# Minibinder mutations against a Moraxellaceae DUF4252 protein

A phenylalanine on a target loop, surrounded by binder side chains, marked this site on a DUF4252 domain-containing protein from Moraxellaceae. The binder was an 88-residue minibinder. All structures and outcomes here were predicted by a model, and none was checked experimentally.

Target sequence: MMKKIYISLLFLSGFSGQVYSAEIDQATANRFISNFYQAIHKHDMTTVSKMMDDKVTIKIVLAETTPQQTFTLTKVDYLQQWKAIWRFASDEKYELKNVKVNTLNGLAVVSLQGKQNRVFFGKKTVQENDLNIMLNNDQNRLKIVAINSNTKLG

Starting binder: NRKRVYMTRRELVRELRELIRFFRDNAKGSPPPFKEFLIRLILGSPDFFDADLFDDDDDDDDDDDDDDDDDRREIRRLYRELYRLMYQ

Here is the predicted structure of the unmutated complex.
Amino acid sequence: MMKKIYISLLFLSGFSGQVYSAEIDQATANRFISNFYQAIHKHDMTTVSKMMDDKVTIKIVLAETTPQQTFTLTKVDYLQQWKAIWRFASDEKYELKNVKVNTLNGLAVVSLQGKQNRVFFGKKTVQENDLNIMLNNDQNRLKIVAINSNTKLG
Amino acid sequence: NRKRVYMTRRELVRELRELIRFFRDNAKGSPPPFKEFLIRLILGSPDFFDADLFDDDDDDDDDDDDDDDDDRREIRRLYRELYRLMYQ
Repeated sequence: MMKKIYISLLFLSGFSGQVYSAEIDQATANRFISNFYQAIHKHDMTTVSKMMDDKVTIKIVLAETTPQQTFTLTKVDYLQQWKAIWRFASDEKYELKNVKVNTLNGLAVVSLQGKQNRVFFGKKTVQENDLNIMLNNDQNRLKIVAINSNTKLG
Repeated sequence: NRKRVYMTRRELVRELRELIRFFRDNAKGSPPPFKEFLIRLILGSPDFFDADLFDDDDDDDDDDDDDDDDDRREIRRLYRELYRLMYQ
């Protein structure tokens, strides 16, 4: 029967393999993005903020202007945008389509099309976004580290 | 059409006052491009901000109902105030 030392070595070898980060699969990324937009729909600033890295970069391109206007937002700016929307919008409806996940160097890039219908100041507004959202998996905690949007306001 | 969802001038005055208060309380130090993006998102296209809101010709002829003219003038004043807050 094997020695006690051999059992200890096998134990260490087995557990060492378990500390590696898991890759982000599509089902996990889909659930994360769904939860993020559910938090937005519920006006849950705490959850939205916790799902975002503190140094997240956000870039919004308004595709309809010539030249195209680009807005670079910090996390604080992005959260202020939602605070403004929640304060002044009514009849909010958020739709997500064509969610696809690509893994790149241990990161996940989620590509999707978002459509946001809201009423501002008595006027129906539609915002259409082609989104790329970069997720990082740090110690089994997903966080958004980048958001890039091509946006049409209409 | 500007009035797809109905809002009276009185209601617009109240909402513009709230928006100005929001900018003073939450975004006063924010960069002008970000404030401009927010206003485009909330109030709509640049045509909503066109020059006739800032410089109407004399549509202030002596009407028999000053309350309606007062609201129109207040809306114009509130848009000017909002514009100043965006570009402070």

That phenylalanine, Phe121, met both of the binder's first two helices. The first also lay against Phe88 on a target helix, while the second reached the neighbouring strands. Below, residues numbered up to 45 are the binder's, and those from 60 upward the target's. Each variant was built on and compared with the incumbent, the best design so far.

Variant 1. With phenylalanine in place of Leu16 and tyrosine in place of Leu41, predicted binding was worse than the incumbent's. Phe16 only grazed the target's Phe121, where leucine had packed, and position 41 left Ile85 for Leu153. The binder shifted, suggesting that one or both rings were too bulky.

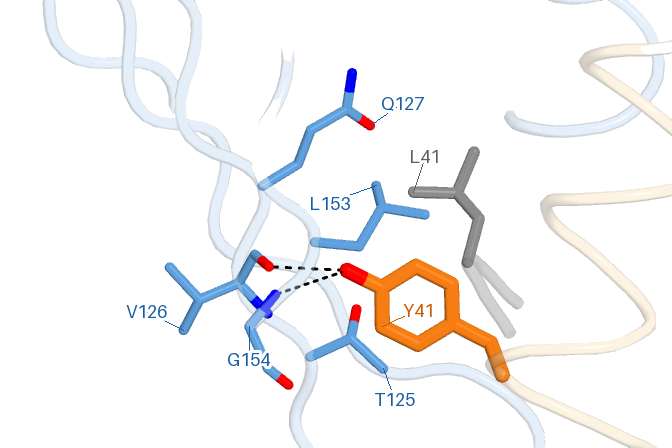
Tyrosine (orange) in place of Leu41 (gray) near target Gln127 and Leu153 (blue), with the old binder overlaid on the new pose. The close-ups each come from a single predicted structure, whose polar contacts are dashed; the text goes by what most predictions agree on, which may be fewer bonds.

Variant 2. Tyrosine in place of Met7 and glutamate in place of Pro33 made the binder bind no differently in the model. Loop residue 7 still lay against the target's Phe121 and Gly122, and helix residue 33 against Phe71. Val5 lost its backbone hydrogen bond to Gly122 at no evident cost.

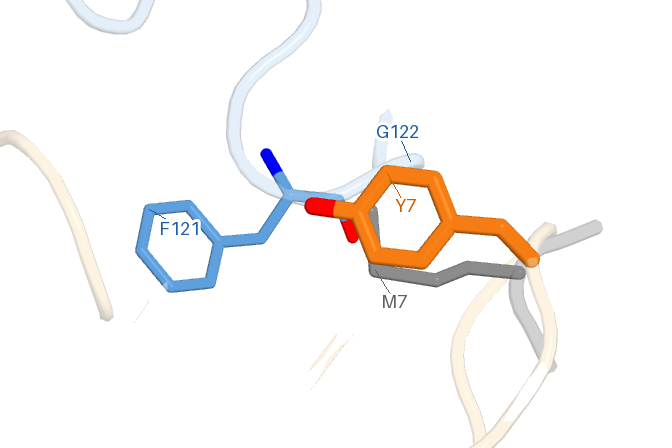
Tyrosine in place of Met7, with target Phe121 and Gly122.

Variant 3. Valine in place of Phe22 hurt predicted binding. From the first helix, the ring had spanned the target's Lys83, Ala84 and Phe88, whereas valine reached only Phe88. Asn26 also lost its hydrogen bond to Lys83. The smaller side chain probably left this surface poorly covered.

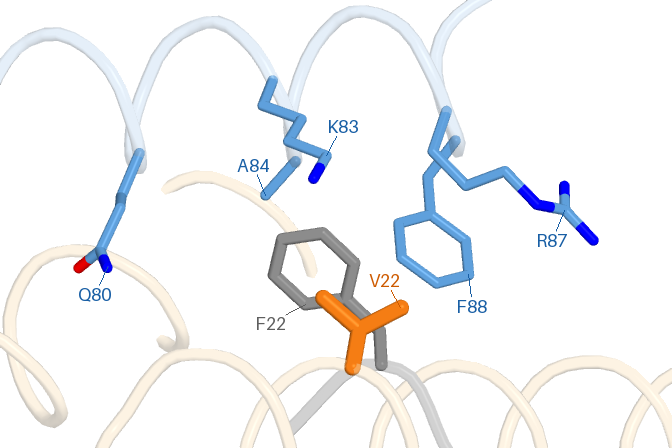
Valine in place of Phe22, with target Lys83, Ala84 and Phe88.

Variant 4. With phenylalanine in place of Glu15, modelled binding suffered. The ring kept the contact with the target's Phe121 and added Phe88, but Leu16 came off Phe121 and Glu18 off Phe88. It may have displaced its neighbours on the first helix.

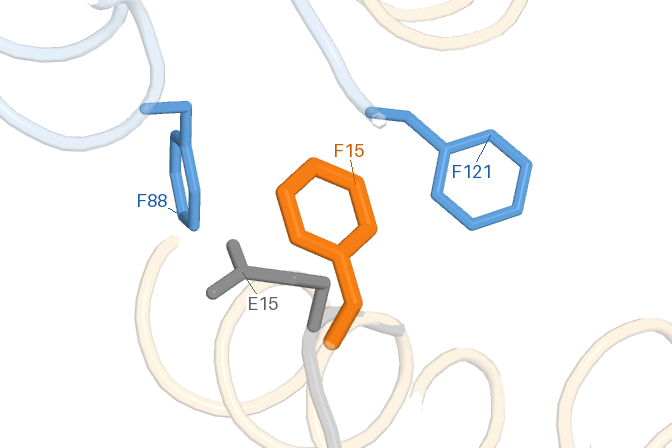
Phenylalanine in place of Glu15, with target Phe88 and Phe121.

Variant 5. For histidine in place of Met7 and aspartate in place of Leu16, predicted binding was lower. Both original residues had packed against the target's Phe121, and neither replacement kept a stable contact. Leu19 lost the ring too. Polar groups probably suited this hydrophobic cluster poorly, though either mutation could have been responsible.

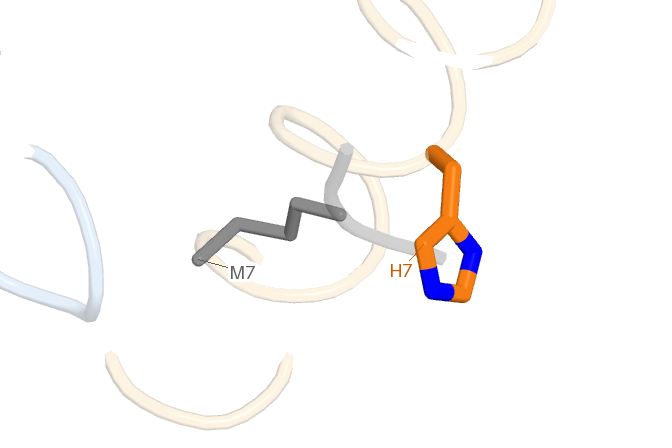
Histidine in place of Met7, with the old binder overlaid on the new pose and no target residue near enough to draw.

Variant 6. Predicted binding with isoleucine in place of Leu19 fell below the incumbent's. Position 19 still bridged the target's Phe88 and Phe121, but Leu12 lost Phe121 and Val5 lost Gly122. Branching closer to the backbone may have disturbed the fit around the target loop.

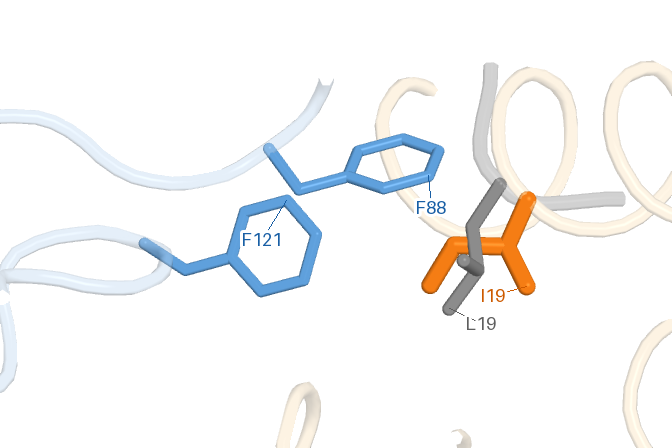
Isoleucine in place of Leu19, with target Phe88 and Phe121.

Variant 7. Tyrosine in place of Phe37 made the binder bind better in the model. This second-helix ring stayed against the target's Ile60, Phe71 and Gln81 and gained a hydrogen bond to Gln81. The hydroxyl apparently found a polar partner without sacrificing packing. This variant became the incumbent.

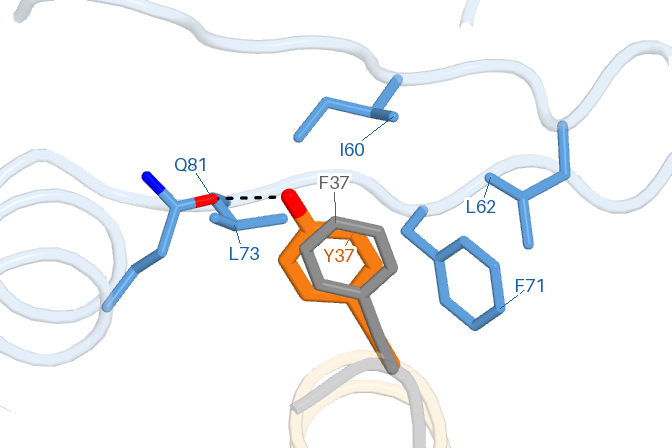
Tyrosine in place of Phe37, with target Ile60, Phe71 and Gln81.

Variant 8. Tyrosine in place of Arg4 did not appreciably change predicted binding. The arginine had no lasting contact, while tyrosine rested on the target's Lys123 and Lys3 gained a backbone hydrogen bond to Lys124. These loop contacts seemed to add little, and Arg4 stayed.

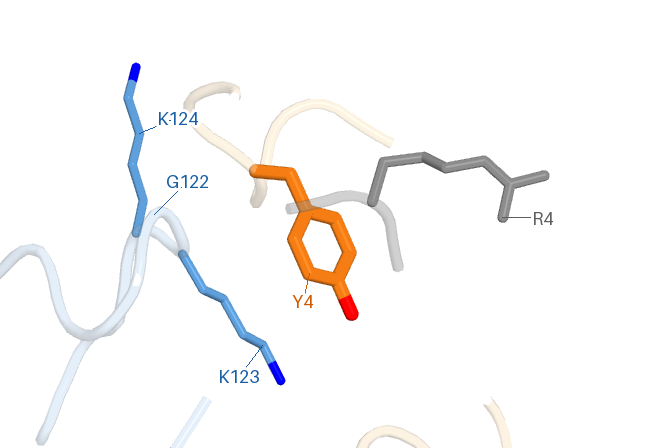
Tyrosine in place of Arg4 near target Lys123 and Lys124, with the old binder overlaid on the new pose.

Variant 9. With glutamine in place of Glu18 and tyrosine in place of Phe34, modelled binding suffered. Neutral Gln18 kept the target's Phe88 but lost the salt bridge to Arg87. Tyr34, in the second helix, kept Asp77 and Gln80 but lost Leu73. Either loss could have mattered.

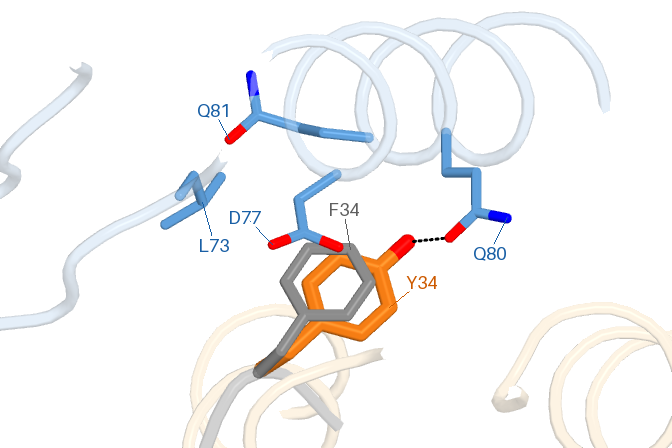
Tyrosine in place of Phe34, with target Leu73, Asp77 and Gln80.

Variant 10. For asparagine in place of Tyr6 and asparagine in place of Ala27, both in loops, predicted binding held steady. Asn6 hydrogen-bonded to the backbone of the target's Gly122, which tyrosine had only brushed. Asn27 grazed Gln80, while Asn26 lost its backbone hydrogen bond to that residue. Gain and loss may have cancelled.

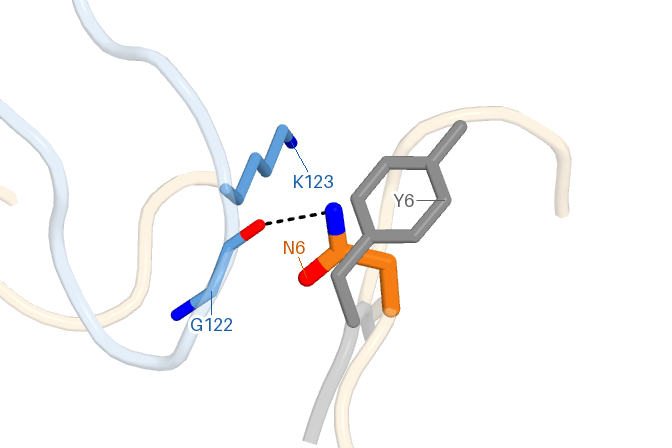
Asparagine in place of Tyr6, with target Gly122 and Lys123.

Variant 11. With asparagine in place of Met7 and tyrosine in place of Phe34, predicted binding was worse than the incumbent's. Position 7 let go of the target's Phe121. Tyr34 kept Leu73 and Asp77, lost Gln80, and hydrogen-bonded to the backbone at Asp77 and Gln81. The new bonds apparently did not offset the lost packing.

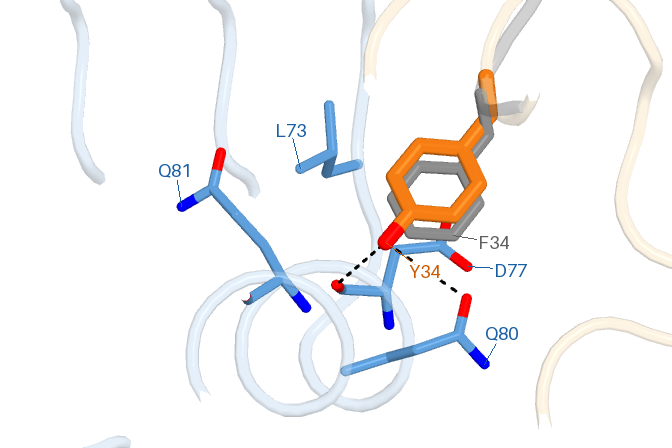
Tyrosine in place of Phe34, with target Leu73, Asp77 and Gln81.

Variant 12. Leucine in place of Phe34 made the binder bind worse in the model. Of the target's Leu73, Asp77 and Gln80, leucine kept only Asp77. This lone mutation suggested that the position needed the ring's breadth as well as its hydrophobicity.

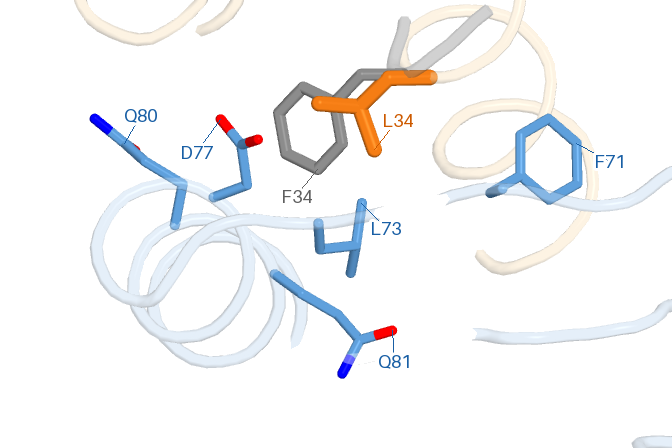
Leucine in place of Phe34, with target Leu73, Asp77 and Gln80.

Variant 13. Threonine in place of Ala27 and serine in place of Glu36 left predicted binding much the same. Position 27 had no stable contact before or after, and position 36 gave up only a glancing touch on the target's Gln69. Little seemed to be at stake in either mutation.

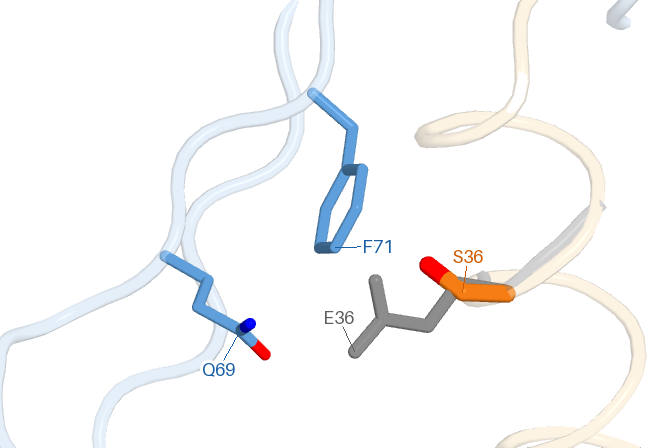
Serine in place of Glu36, with target Gln69 and Phe71.

Variant 14. With leucine in place of Ala27 and leucine in place of Ile42, modelled binding improved. Leu27 reached the target's Gln80, which alanine had not, while second-helix Leu42 kept Phe120 but gave up Phe88 and Phe121. Phe34 gained Gln81, Tyr37 gained Leu73 and Leu38 gained Ala84, suggesting that this helix sat more snugly. Neither mutation could be credited alone, and both joined Tyr37 in the new incumbent.

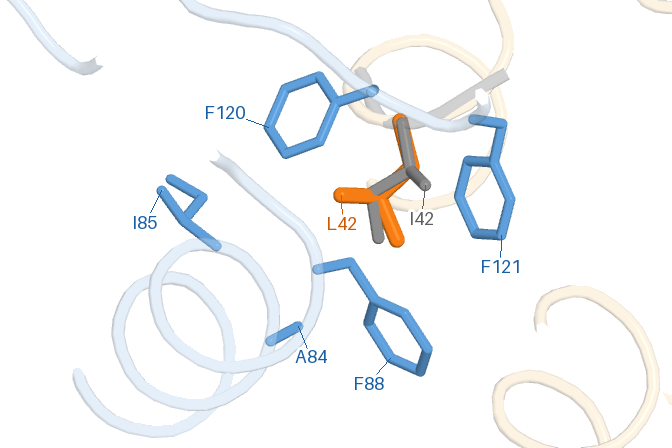
Leucine in place of Ile42, with target Phe88, Phe120 and Phe121.

Variant 15. For glutamate in place of Leu12 and lysine in place of Phe34, predicted binding was lower. Position 12, in the first helix, lost the target's Phe121. Lys34 formed a salt bridge with Asp77 but abandoned Leu73, Gln80 and Gln81. The charge pair probably could not repay the packing lost at the two positions.

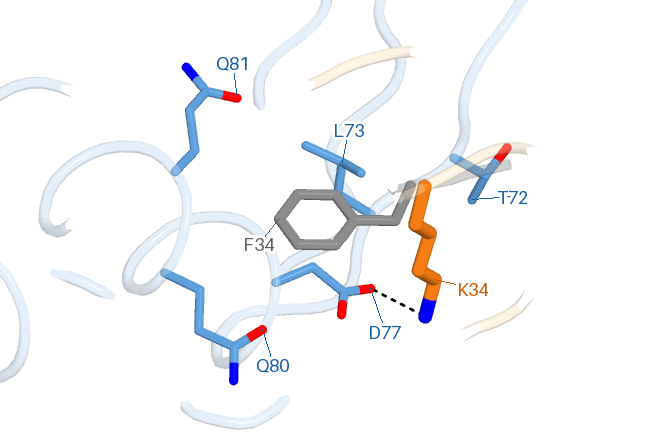
Lysine in place of Phe34, with target Leu73, Asp77, Gln80 and Gln81.

Variant 16. Predicted binding with tyrosine in place of Glu15 was weaker than the incumbent's. By now Glu15 formed a salt bridge with the target's Arg87 besides touching Phe121, and tyrosine kept only Phe121. Glu18 also packed less against Arg87. As in variant 4, a ring seemed to suit this spot less than an acid.

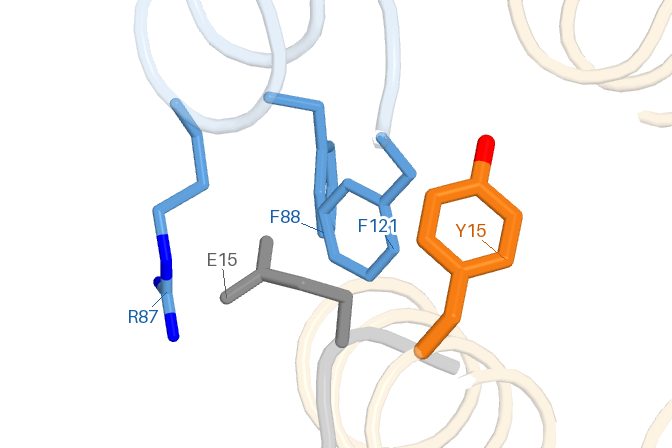
Tyrosine in place of Glu15, with target Arg87, Phe88 and Phe121.

Variant 17. Lysine in place of Arg40 made no clear difference to modelled binding. Both long, basic side chains hydrogen-bonded from the second helix to the target's Gln69, so either donor apparently sufficed. Arg40 stayed.

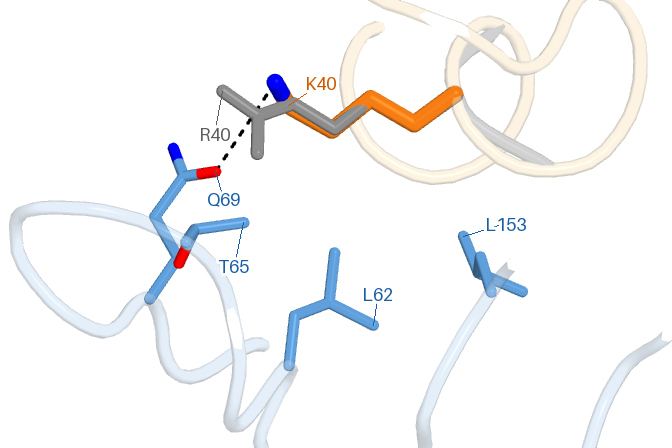
Lysine in place of Arg40, with target Thr65 and Gln69.

Variant 18. Proline in place of Ser45 left predicted binding about unchanged. Neither residue held a contact with the target from this third-helix position. Asn26 regained its backbone hydrogen bond to Gln80, without evident benefit.

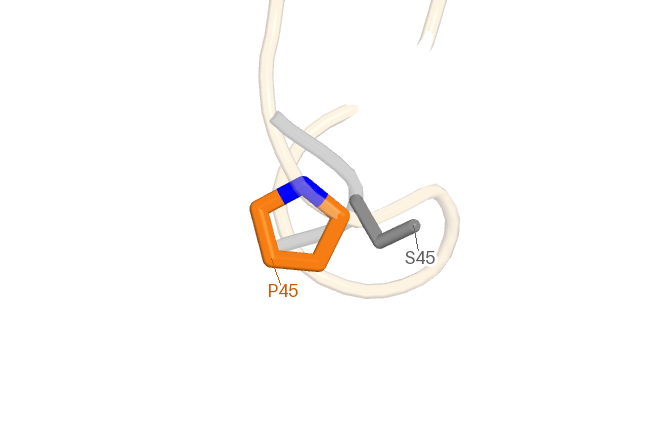
Proline in place of Ser45, with no target residue near enough to draw.

The best design was variant 14, carrying Leu27, Tyr37 and Leu42. It was predicted to bind far better than the starting binder, and its interface was modelled with confidence.

Final binder: NRKRVYMTRRELVRELRELIRFFRDNLKGSPPPFKEYLIRLLLGSPDFFDADLFDDDDDDDDDDDDDDDDDRREIRRLYRELYRLMYQ

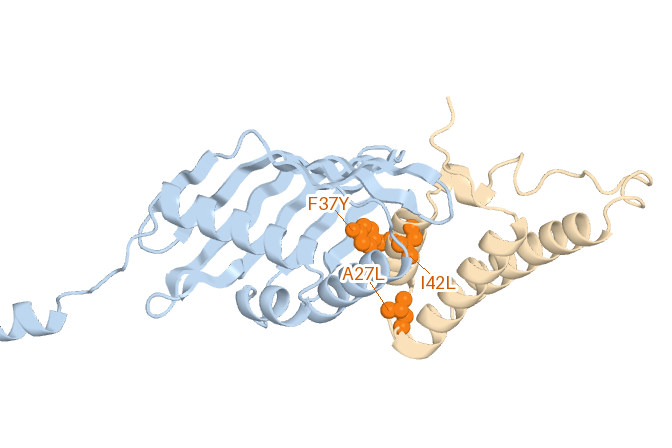
The final complex, with the target pale blue, the binder pale orange and side chains that differ from the start as orange spheres.

The predictions favored a hydrophobic collar around the target's Phe121, built from binder Met7, Leu12, Leu16, Leu19 and Leu43, with Leu41 against Ile85. They favored broad rings elsewhere: Phe22 across Lys83, Ala84 and Phe88, Phe34 across Leu73, Asp77, Gln80 and Gln81, and Tyr37 on Ile60 and Phe71 with a hydrogen bond to Gln81. Leu27 at Gln80 and Leu42 at Phe120 were favored as a pair. The target's Arg87 appeared best served by glutamates at binder positions 15 and 18, and Gln69 by arginine or lysine at 40.

The predictions argued against smaller side chains at 22 or 34, rings at 15 and isoleucine at 19. From combined mutations only, they also discouraged small polar or charged residues in the collar, tyrosine or lysine at 34, and rings at 16 and 41 together. Binder positions 4, 6, 33, 36 and 45 tolerated the mutations tried, with no predicted gain.